# Fitting a minibinder to a DinB-like protein

How can a small protein cover a surface that mixes charged groups, aromatic rings and exposed backbone? Burying hydrophobic groups is generally favorable, but polar groups stripped of water need new partners. A 91-residue minibinder faces this problem on its target, a DinB-like domain-containing protein from Bacteroidota.

Target sequence: MQATIEHLEKIIQNYYRRMESIPEEEYARKPRPDKWSKKEIIGHLIDSAQNNIRRFIVTQYEDLPHIGYVQDPWVAFSDYQHAPSGELVVLWRLLNRQIVRILSGIGPETALRKCIMANGKEYTIEWMAADYCNHLLHHLHQVLELDPIAYP

Starting binder: SEEEEYEEIVERAADYVMYEVPNPKYEKKVKKALRKIVKKLRKEGASLEEVKIALEYLAFQVRDGGDEGVKKLLEAVEDDDLSAFELPLSR

Computed backbone of the complex, before any changes:
Amino acid sequence: MQATIEHLEKIIQNYYRRMESIPEEEYARKPRPDKWSKKEIIGHLIDSAQNNIRRFIVTQYEDLPHIGYVQDPWVAFSDYQHAPSGELVVLWRLLNRQIVRILSGIGPETALRKCIMANGKEYTIEWMAADYCNHLLHHLHQVLELDPIAYP
Amino acid sequence: SEEEEYEEIVERAADYVMYEVPNPKYEKKVKKALRKIVKKLRKEGASLEEVKIALEYLAFQVRDGGDEGVKKLLEAVEDDDLSAFELPLSR
């Protein structure tokens, strides 16, 4: 778990200012009607943060909770296109700082507790936290137009 | 073994694809499709690391589409045409 926590801290530290520097017009541009704008991608990361906070917390006090979500309705009903990008970037940063705080309080035994996803499979908190960081990196590289990398 | 390493890449990519997808019936088809993509990339000269990067990047693109993303992946492999997806190893 500690390696994942340090990884998330570095992601927040390394990417926040680059995200702030993207102009509003670039954030809002939809490349095609069936593709998210960069702003909607940041919105998706906000949705991911919120849903994973729920997974990280509930899995500590319930045995095998069933916690999934459906990403397209979340982005659609949140209407990120009409929110200022600066507010979304701040929200993203603050939610991830909270995730760091939550994960930092999880001991090694608790990190092995499992959640059941919509696919019917069990995943440990430790696995979910690592996936959270890799999914986050994927989309940040998409938004910032950086090359893909192999995930840890 | 090298073949075990490629299978581990397939298994991990399949986990990324299926993680948020509510329909588990696609998992076997997804793994089969990913194995075909691995074979294609290896035939084109991709290294183990290049295959890993490409498959994980593809997996997250598919995951973004949910069930529809999975259907698009399966169709693309059936048609032998991955042009709808971004692959970092396009040569």
């Amino acid at each position: 778990m500690q390696a994942t926590i340090e990884h998330l801290e570095k992601i927040i530290q390394n990417y926040y200012r680059r995200m702030e520097s993207i102009p509003e017009e670039e954030y809002a541009r939809k490349p095609r009607p069936d593709k998210w704008s960069k702003k909607e991608i940041i919105g998706h990361l906000i949705d991911s943060a919120q849903n994973n906070i729920r997974r990280f917390i509930v899995t500590q006090y319930e045995d095998l909770p069933h916690i999934g979500y459906v990403q397209d309705p979340w982005v659609a009903f949140s209407d990120y296109q009409h929110a200022p990008s600066g507010e979304l970037v701040v929200l993203w940063r603050l939610l991830n700082r909270q995730i760091v705080r939550i994960l930092s309080g999880i001991g090694p035994e608790t990190a092995l507790r499992k959640c059941i996803m919509a696919n019917g499979k069990e995943y440990t908190i430790e696995w979910m936290a690592a996936d959270y960081c890799n999914h986050l990196l994927h989309h940040l590289h998409q938004v910032l137009e950086l090359d893909p990398i192999a995930y840890p | 073994s090298e073949e075990e390493e490629y299978e581990e890449i397939v298994e991990r990519a399949a986990d990324y694809v299926m993680y948020e997808v509510p329909n588990p019936k696609y998992e076997k088809k997804v793994k089969k499709a990913l194995r075909k993509i691995v074979k294609k990339l290896r035939k084109e000269g991709a290294s183990l690391e290049e295959v890993k990067i490409a498959l994980e990047y593809l997996a997250f693109q598919v995951r973004d589409g949910g069930d529809e993303g999975v259907k698009k992946l399966l169709e693309a492999v059936e048609d032998d045409d991955l042009s709808a997806f971004e692959l970092p190893l396009s040569r």

Every structure and change in binding here is computed, not measured. Each variant is compared with the working design, the best binder up to that point.

## Glutamine in place of Tyr19

Problem: Evaluate the effect on affinity of glutamine in place of Tyr19, in the binder's first helix.

Solution: Predicted affinity decreases. Tyrosine lies against target Met117, Tyr123, Trp127 and Asp131 and hydrogen-bonds to target Arg55. Glutamine keeps Met117 and bonds to Asp131, which apparently cannot compensate for losing the aromatic neighbors and Arg55. Tyr19 stays.

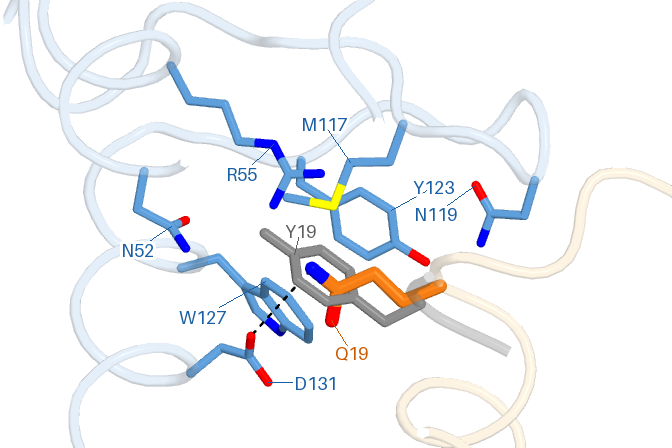
Glutamine (orange) in place of Tyr19 (gray), with target residues including Arg55, Met117 and Trp127 in blue. The close-ups each come from a single predicted structure, whose polar contacts are dashed; only those that persist from model to model count as bonds in the text.

## Aspartate in place of Glu20

Problem: If you try aspartate in place of the binder's loop residue Glu20, what would you anticipate?

Solution: A predicted decline. The shorter acid keeps the salt bridge to target Arg55, but binder Tyr16, Met18 and Tyr19 lose hydrogen bonds to the target. These losses may outweigh new backbone bonds nearby. Glu20 stays.

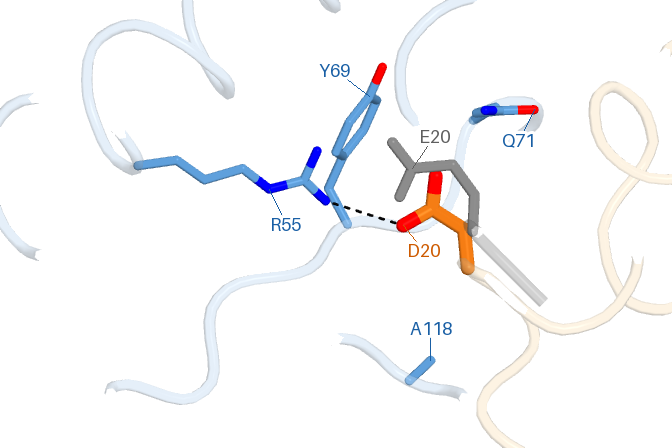
Aspartate in place of Glu20, with target Arg55, Tyr69 and Gln71.

## Tryptophan in place of Tyr19

Problem: Does tryptophan in place of binder Tyr19 weaken the interaction?

Solution: Yes, the modelled interaction weakens. The larger ring keeps tyrosine's packing partners and adds target Met128, but loses the hydrogen bond to target Arg55. Glutamine lacks that bond too, suggesting that ring and hydroxyl matter together. The swap is dropped.

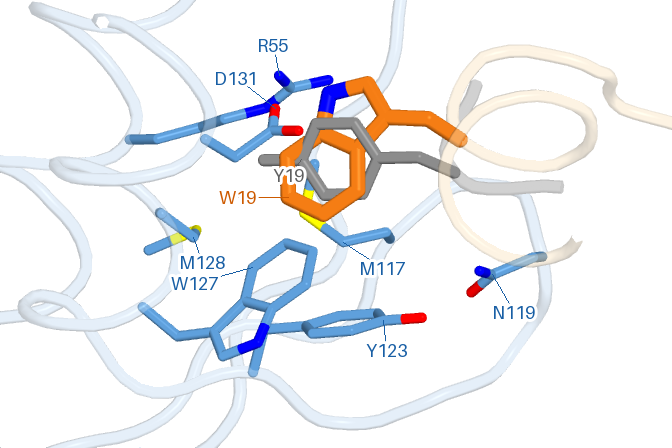
Tryptophan in place of Tyr19, with target Arg55, Trp127 and Met128.

## Serine in place of Pro22

Problem: Evaluate the effect of serine in place of Pro22, in a binder loop.

Solution: Predicted affinity increases. Proline only grazes target Ala118, and serine just brushes Ala118 and Asn119, so contacts explain little. Removing proline's backbone constraint may let the loop settle better. Ser22 joins the working design.

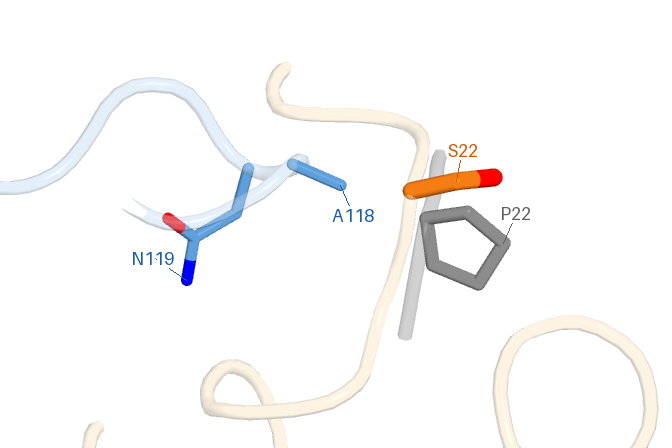
Serine in place of Pro22, with target Ala118 and Asn119.

## Methionine in place of Ile53

Problem: What would you anticipate from methionine in place of Ile53, in the binder's third helix?

Solution: A decline in computed binding. Both hydrophobic side chains rest on target Pro148, Ile149 and Ala150, leaving the difference unexplained. The swap is not adopted.

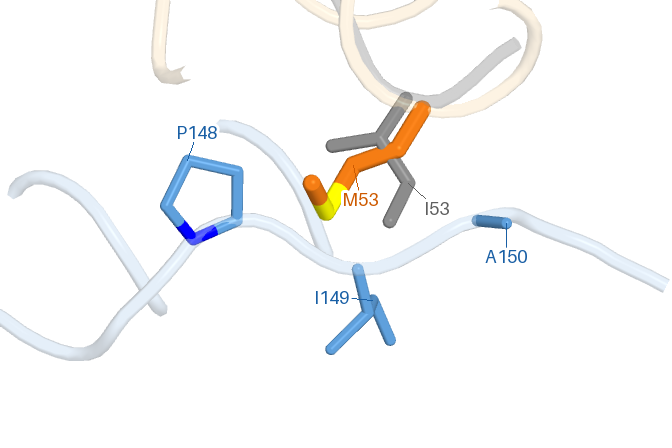
Methionine in place of Ile53, with target Pro148, Ile149 and Ala150.

## Aspartate in place of Glu56, histidine in place of Tyr57

Problem: Do aspartate in place of Glu56 and histidine in place of Tyr57, together in the binder's third helix, weaken the interaction?

Solution: No, it is predicted to tighten. Position 56 still touches target Tyr151 but loses its hydrogen bond to that backbone. Position 57 keeps target Pro148 and leaves target His138, which now hydrogen-bonds to binder Asp64. The smaller ring may make room for this bond, but neither swap can be credited alone. Both carry forward.

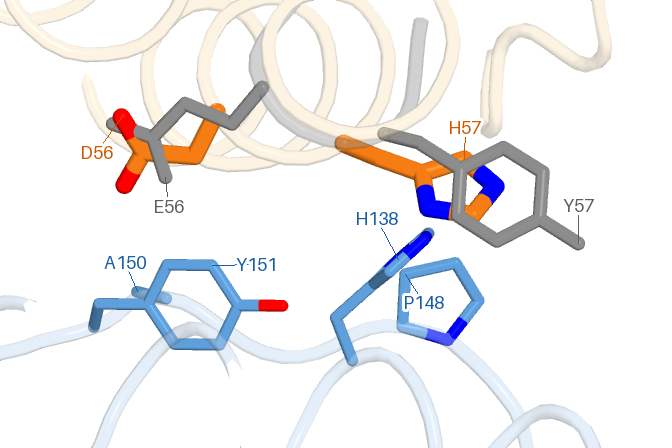
Aspartate in place of Glu56 and histidine in place of Tyr57, with target His138, Pro148 and Tyr151.

## Methionine in place of Ile53, beside Asp56 and His57

Problem: Evaluate methionine in place of Ile53 in this updated binder.

Solution: Predicted affinity increases. Position 53 keeps the same partners, but binder His57 gains a hydrogen bond to the backbone of target Ile149, and binder Tyr16 and Glu27 gain packing. Flexible methionine plausibly suits its new neighbors, one helical turn away, better than the old ones. Met53 is kept.

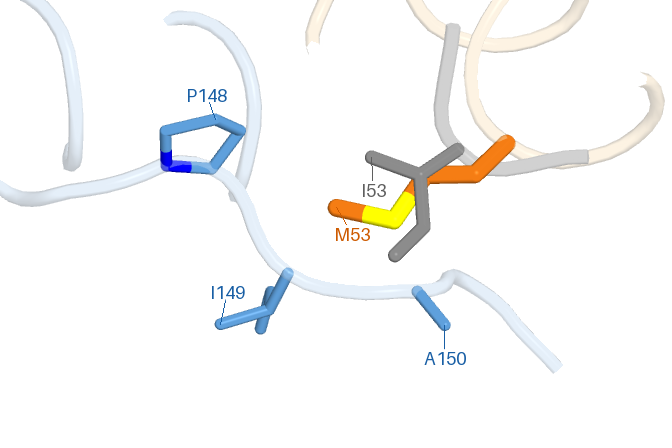
Methionine in place of Ile53, with target Pro148, Ile149 and Ala150.

## Serine in place of Asp56

Problem: If you try serine in place of binder Asp56, what outcome would you expect?

Solution: A large predicted decline. Serine keeps aspartate's contact with target Tyr151, bonds to its backbone and reaches Ala150. However, binder Arg12 loses its own bond to Tyr151, and binder Asp15 and Tyr16 leave target Trp127. The acid may help position the first helix. Asp56 stays.

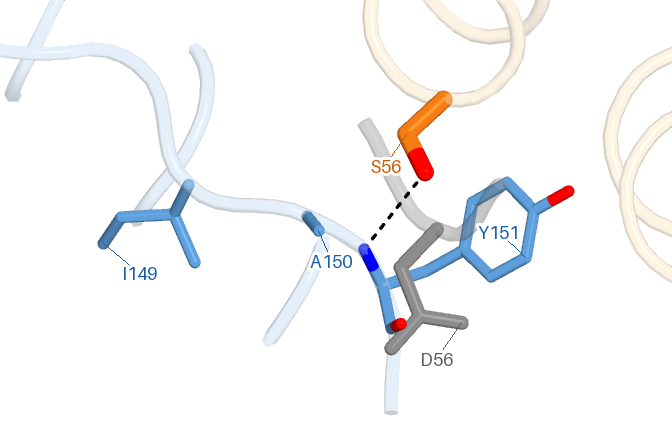
Serine in place of Asp56, with target Ala150 and Tyr151.

## Methionine in place of Arg63

Problem: Does methionine in place of Arg63, in the binder's third helix, weaken the interaction?

Solution: Yes, predicted binding weakens greatly. Arginine forms a salt bridge with target Asp131, which uncharged methionine cannot do. That loss is a likely cause, though the variant cannot be placed reliably on the target. Arg63 stays.

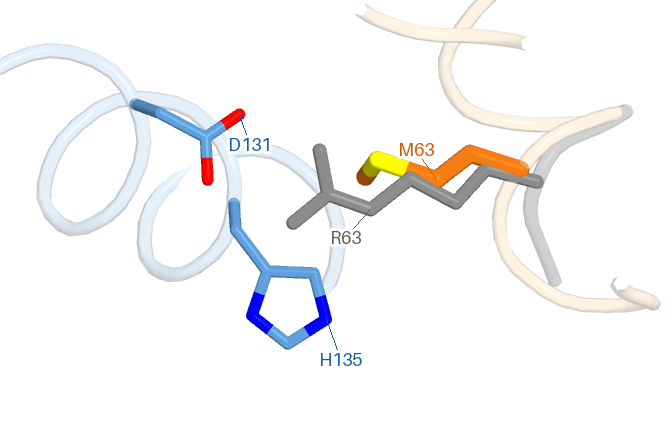
Methionine in place of Arg63, overlaid on the working design's pose, with target Asp131 and His135.

## Asparagine in place of Gln61

Problem: Evaluate the effect of asparagine in place of Gln61, in the same binder helix.

Solution: Predicted affinity falls sharply. Glutamine hardly meets target His138, whereas asparagine hydrogen-bonds to it. Meanwhile, binder Asp64 loses its hold on both His138 and target Gln71, so the new bond seems to displace more useful ones. Gln61 stays.

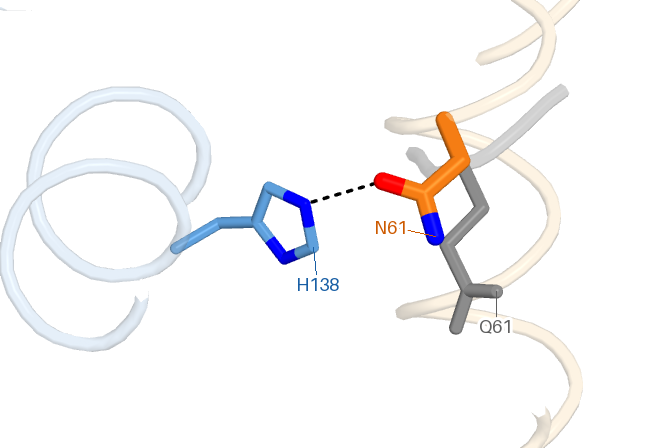
Asparagine in place of Gln61, with target His138.

## Isoleucine in place of Phe60

Problem: What would you anticipate from isoleucine in place of Phe60, in the binder's third helix?

Solution: A steep predicted decline. Phenylalanine nestles against target Asn134, His135, His138 and Tyr151. Isoleucine misses His135, and binder Asp64 shifts its hydrogen bond from His138 to His135. A branched side chain probably fills this space less well than a flat ring. The swap is dropped.

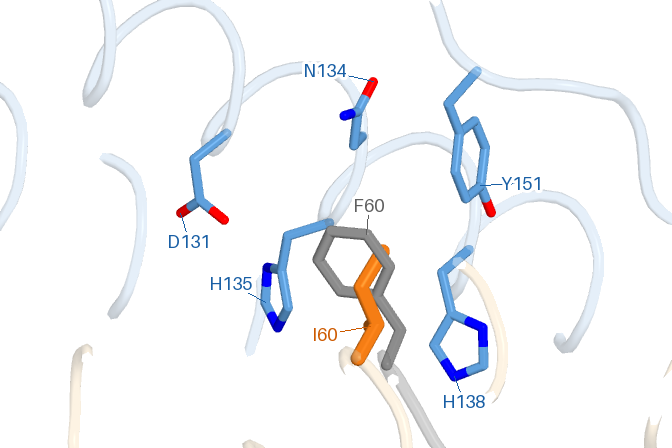
Isoleucine in place of Phe60, with target Asn134, His135, His138 and Tyr151.

## Lysine in place of Phe60

Problem: Does lysine in place of binder Phe60 weaken the interaction?

Solution: Yes, the computed interaction is far weaker. The variant's placement is too uncertain to assign contacts. Lysine presumably sacrifices the ring's packing and brings a charge that is costly to bury. The working design is unchanged.

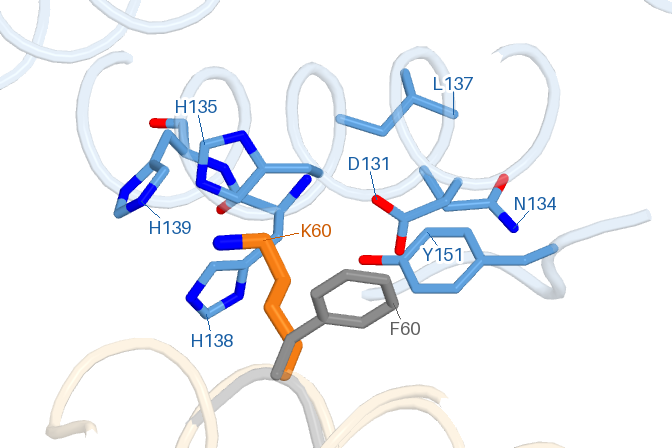
Lysine in place of Phe60, overlaid on the working design's pose, with target His135, His138 and Tyr151.

## Glutamate in place of Asp15

Problem: Evaluate the effect of glutamate in place of Asp15, in the binder's first helix.

Solution: Predicted affinity decreases. Aspartate touches target Trp127 and forms a salt bridge with target Lys121. Glutamate adds a hydrogen bond to Trp127 but loses the bridge, suggesting that its extra length misplaces the charge. Asp15 stays.

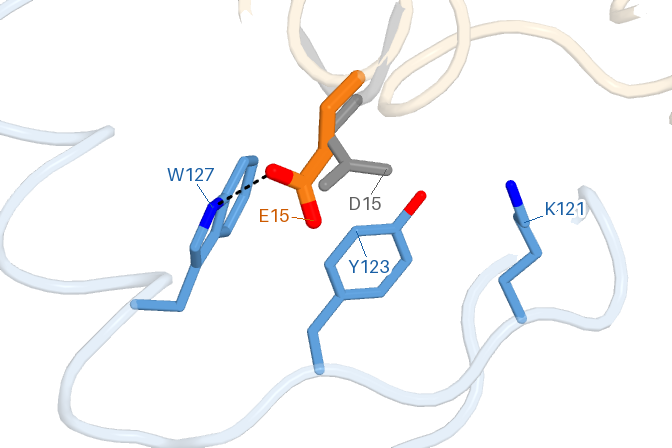
Glutamate in place of Asp15, with target Lys121, Tyr123 and Trp127.

## Tryptophan in place of Phe60

Problem: If you try tryptophan in place of binder Phe60, what would you expect?

Solution: A large decline in modelled binding. Tryptophan touches the same target residues as phenylalanine, but binder Asp15, Tyr16 and Tyr19 lose interactions with target Trp127, Asp131 and Arg55, respectively. The extra bulk may push the first helix out of position. Phe60 stays.

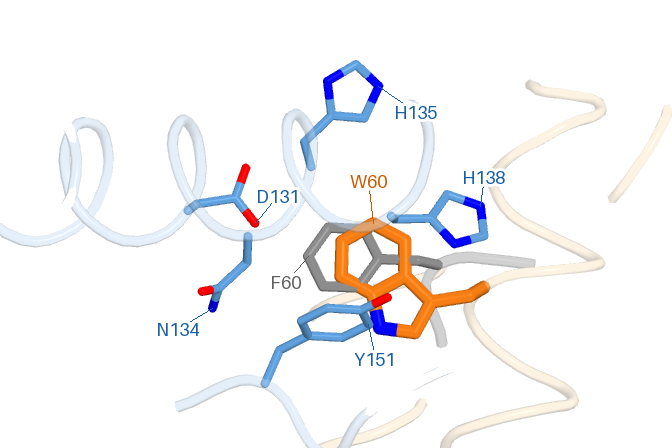
Tryptophan in place of Phe60, with target Asn134, His135, His138 and Tyr151.

## Aspartate in place of Glu20, revisited

Problem: Does aspartate in place of Glu20 weaken the current working design's interaction?

Solution: No, predicted binding is essentially unaffected. Aspartate loses the salt bridge to target Arg55 and finds no lasting partner. Since the earlier Asp20 variant keeps the bridge yet fares worse, the bridge alone seems not to decide the outcome. Glu20 stays.

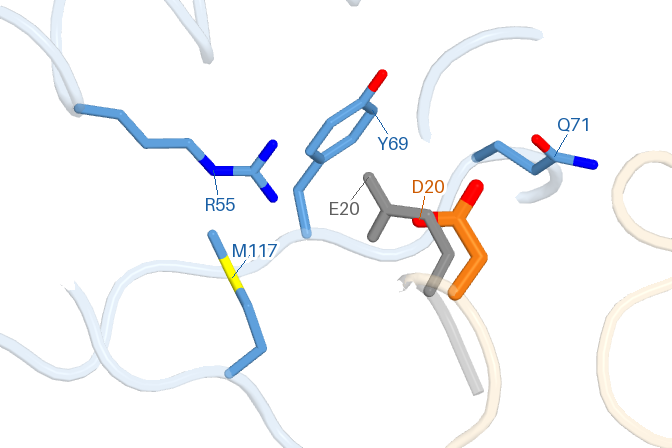
Aspartate in place of Glu20, with target Arg55, Gln71 and Met117.

## Arginine in place of Lys52

Problem: Evaluate the effect of arginine in place of Lys52, in the binder's third helix.

Solution: No discernible effect on affinity is predicted. Lysine hydrogen-bonds to the backbone of target Tyr151, and arginine also reaches that of Pro152. Competition from water at the chain's end may limit the extra bond's value. Lys52 stays.

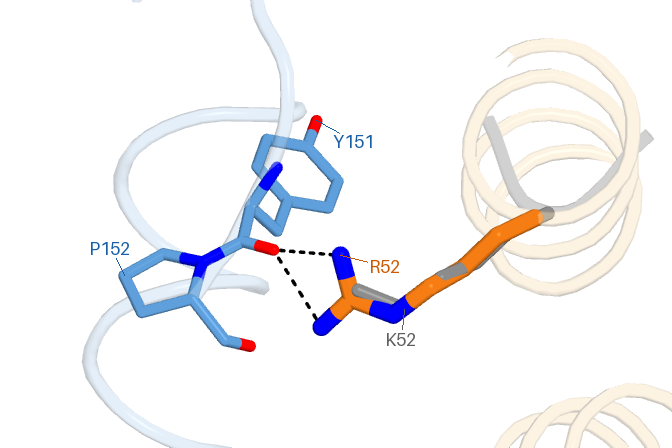
Arginine in place of Lys52, with target Tyr151 and Pro152.

## What this target wants from a binder

The best design carries Ser22, Met53, Asp56 and His57. Its interface is confidently modelled, and its predicted binding is far better than the starting binder's.

Final binder: SEEEEYEEIVERAADYVMYEVSNPKYEKKVKKALRKIVKKLRKEGASLEEVKMALDHLAFQVRDGGDEGVKKLLEAVEDDDLSAFELPLSR

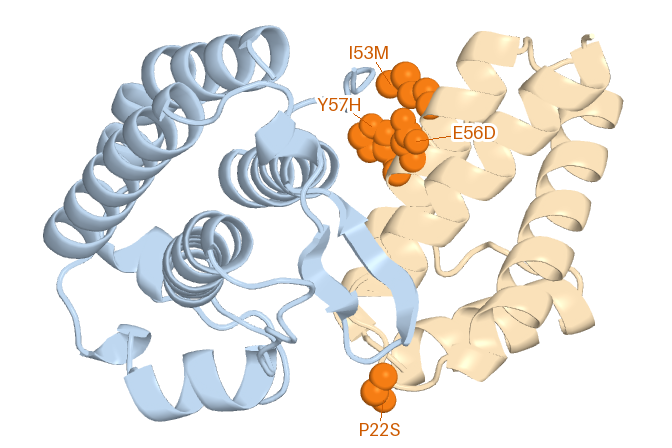
The final complex, with the target pale blue, the binder pale orange and the changed side chains as orange spheres.

The predictions favor two aromatic anchors on the binder. Tyr19 combines packing around target Trp127 with a hydrogen bond to target Arg55, while Phe60 fits against target His135, His138 and Tyr151. They also favor well-placed charges: binder Asp15 opposite target Lys121, and binder Arg63 opposite target Asp131.

Along the target's terminal loop, the favored binder combines Asp56 and His57 with Met53, which helps only once that pair is present. Binder Arg12 holds that loop's backbone, and binder Asp64 engages target Gln71 and His138. At binder position 22, serine is preferred to proline.

The predictions argue against resizing either anchor, charging position 60, neutralizing Asp56 or Arg63, lengthening Asp15 or shortening Gln61. An added hydrogen bond is not expected to help if it unsettles contacts elsewhere.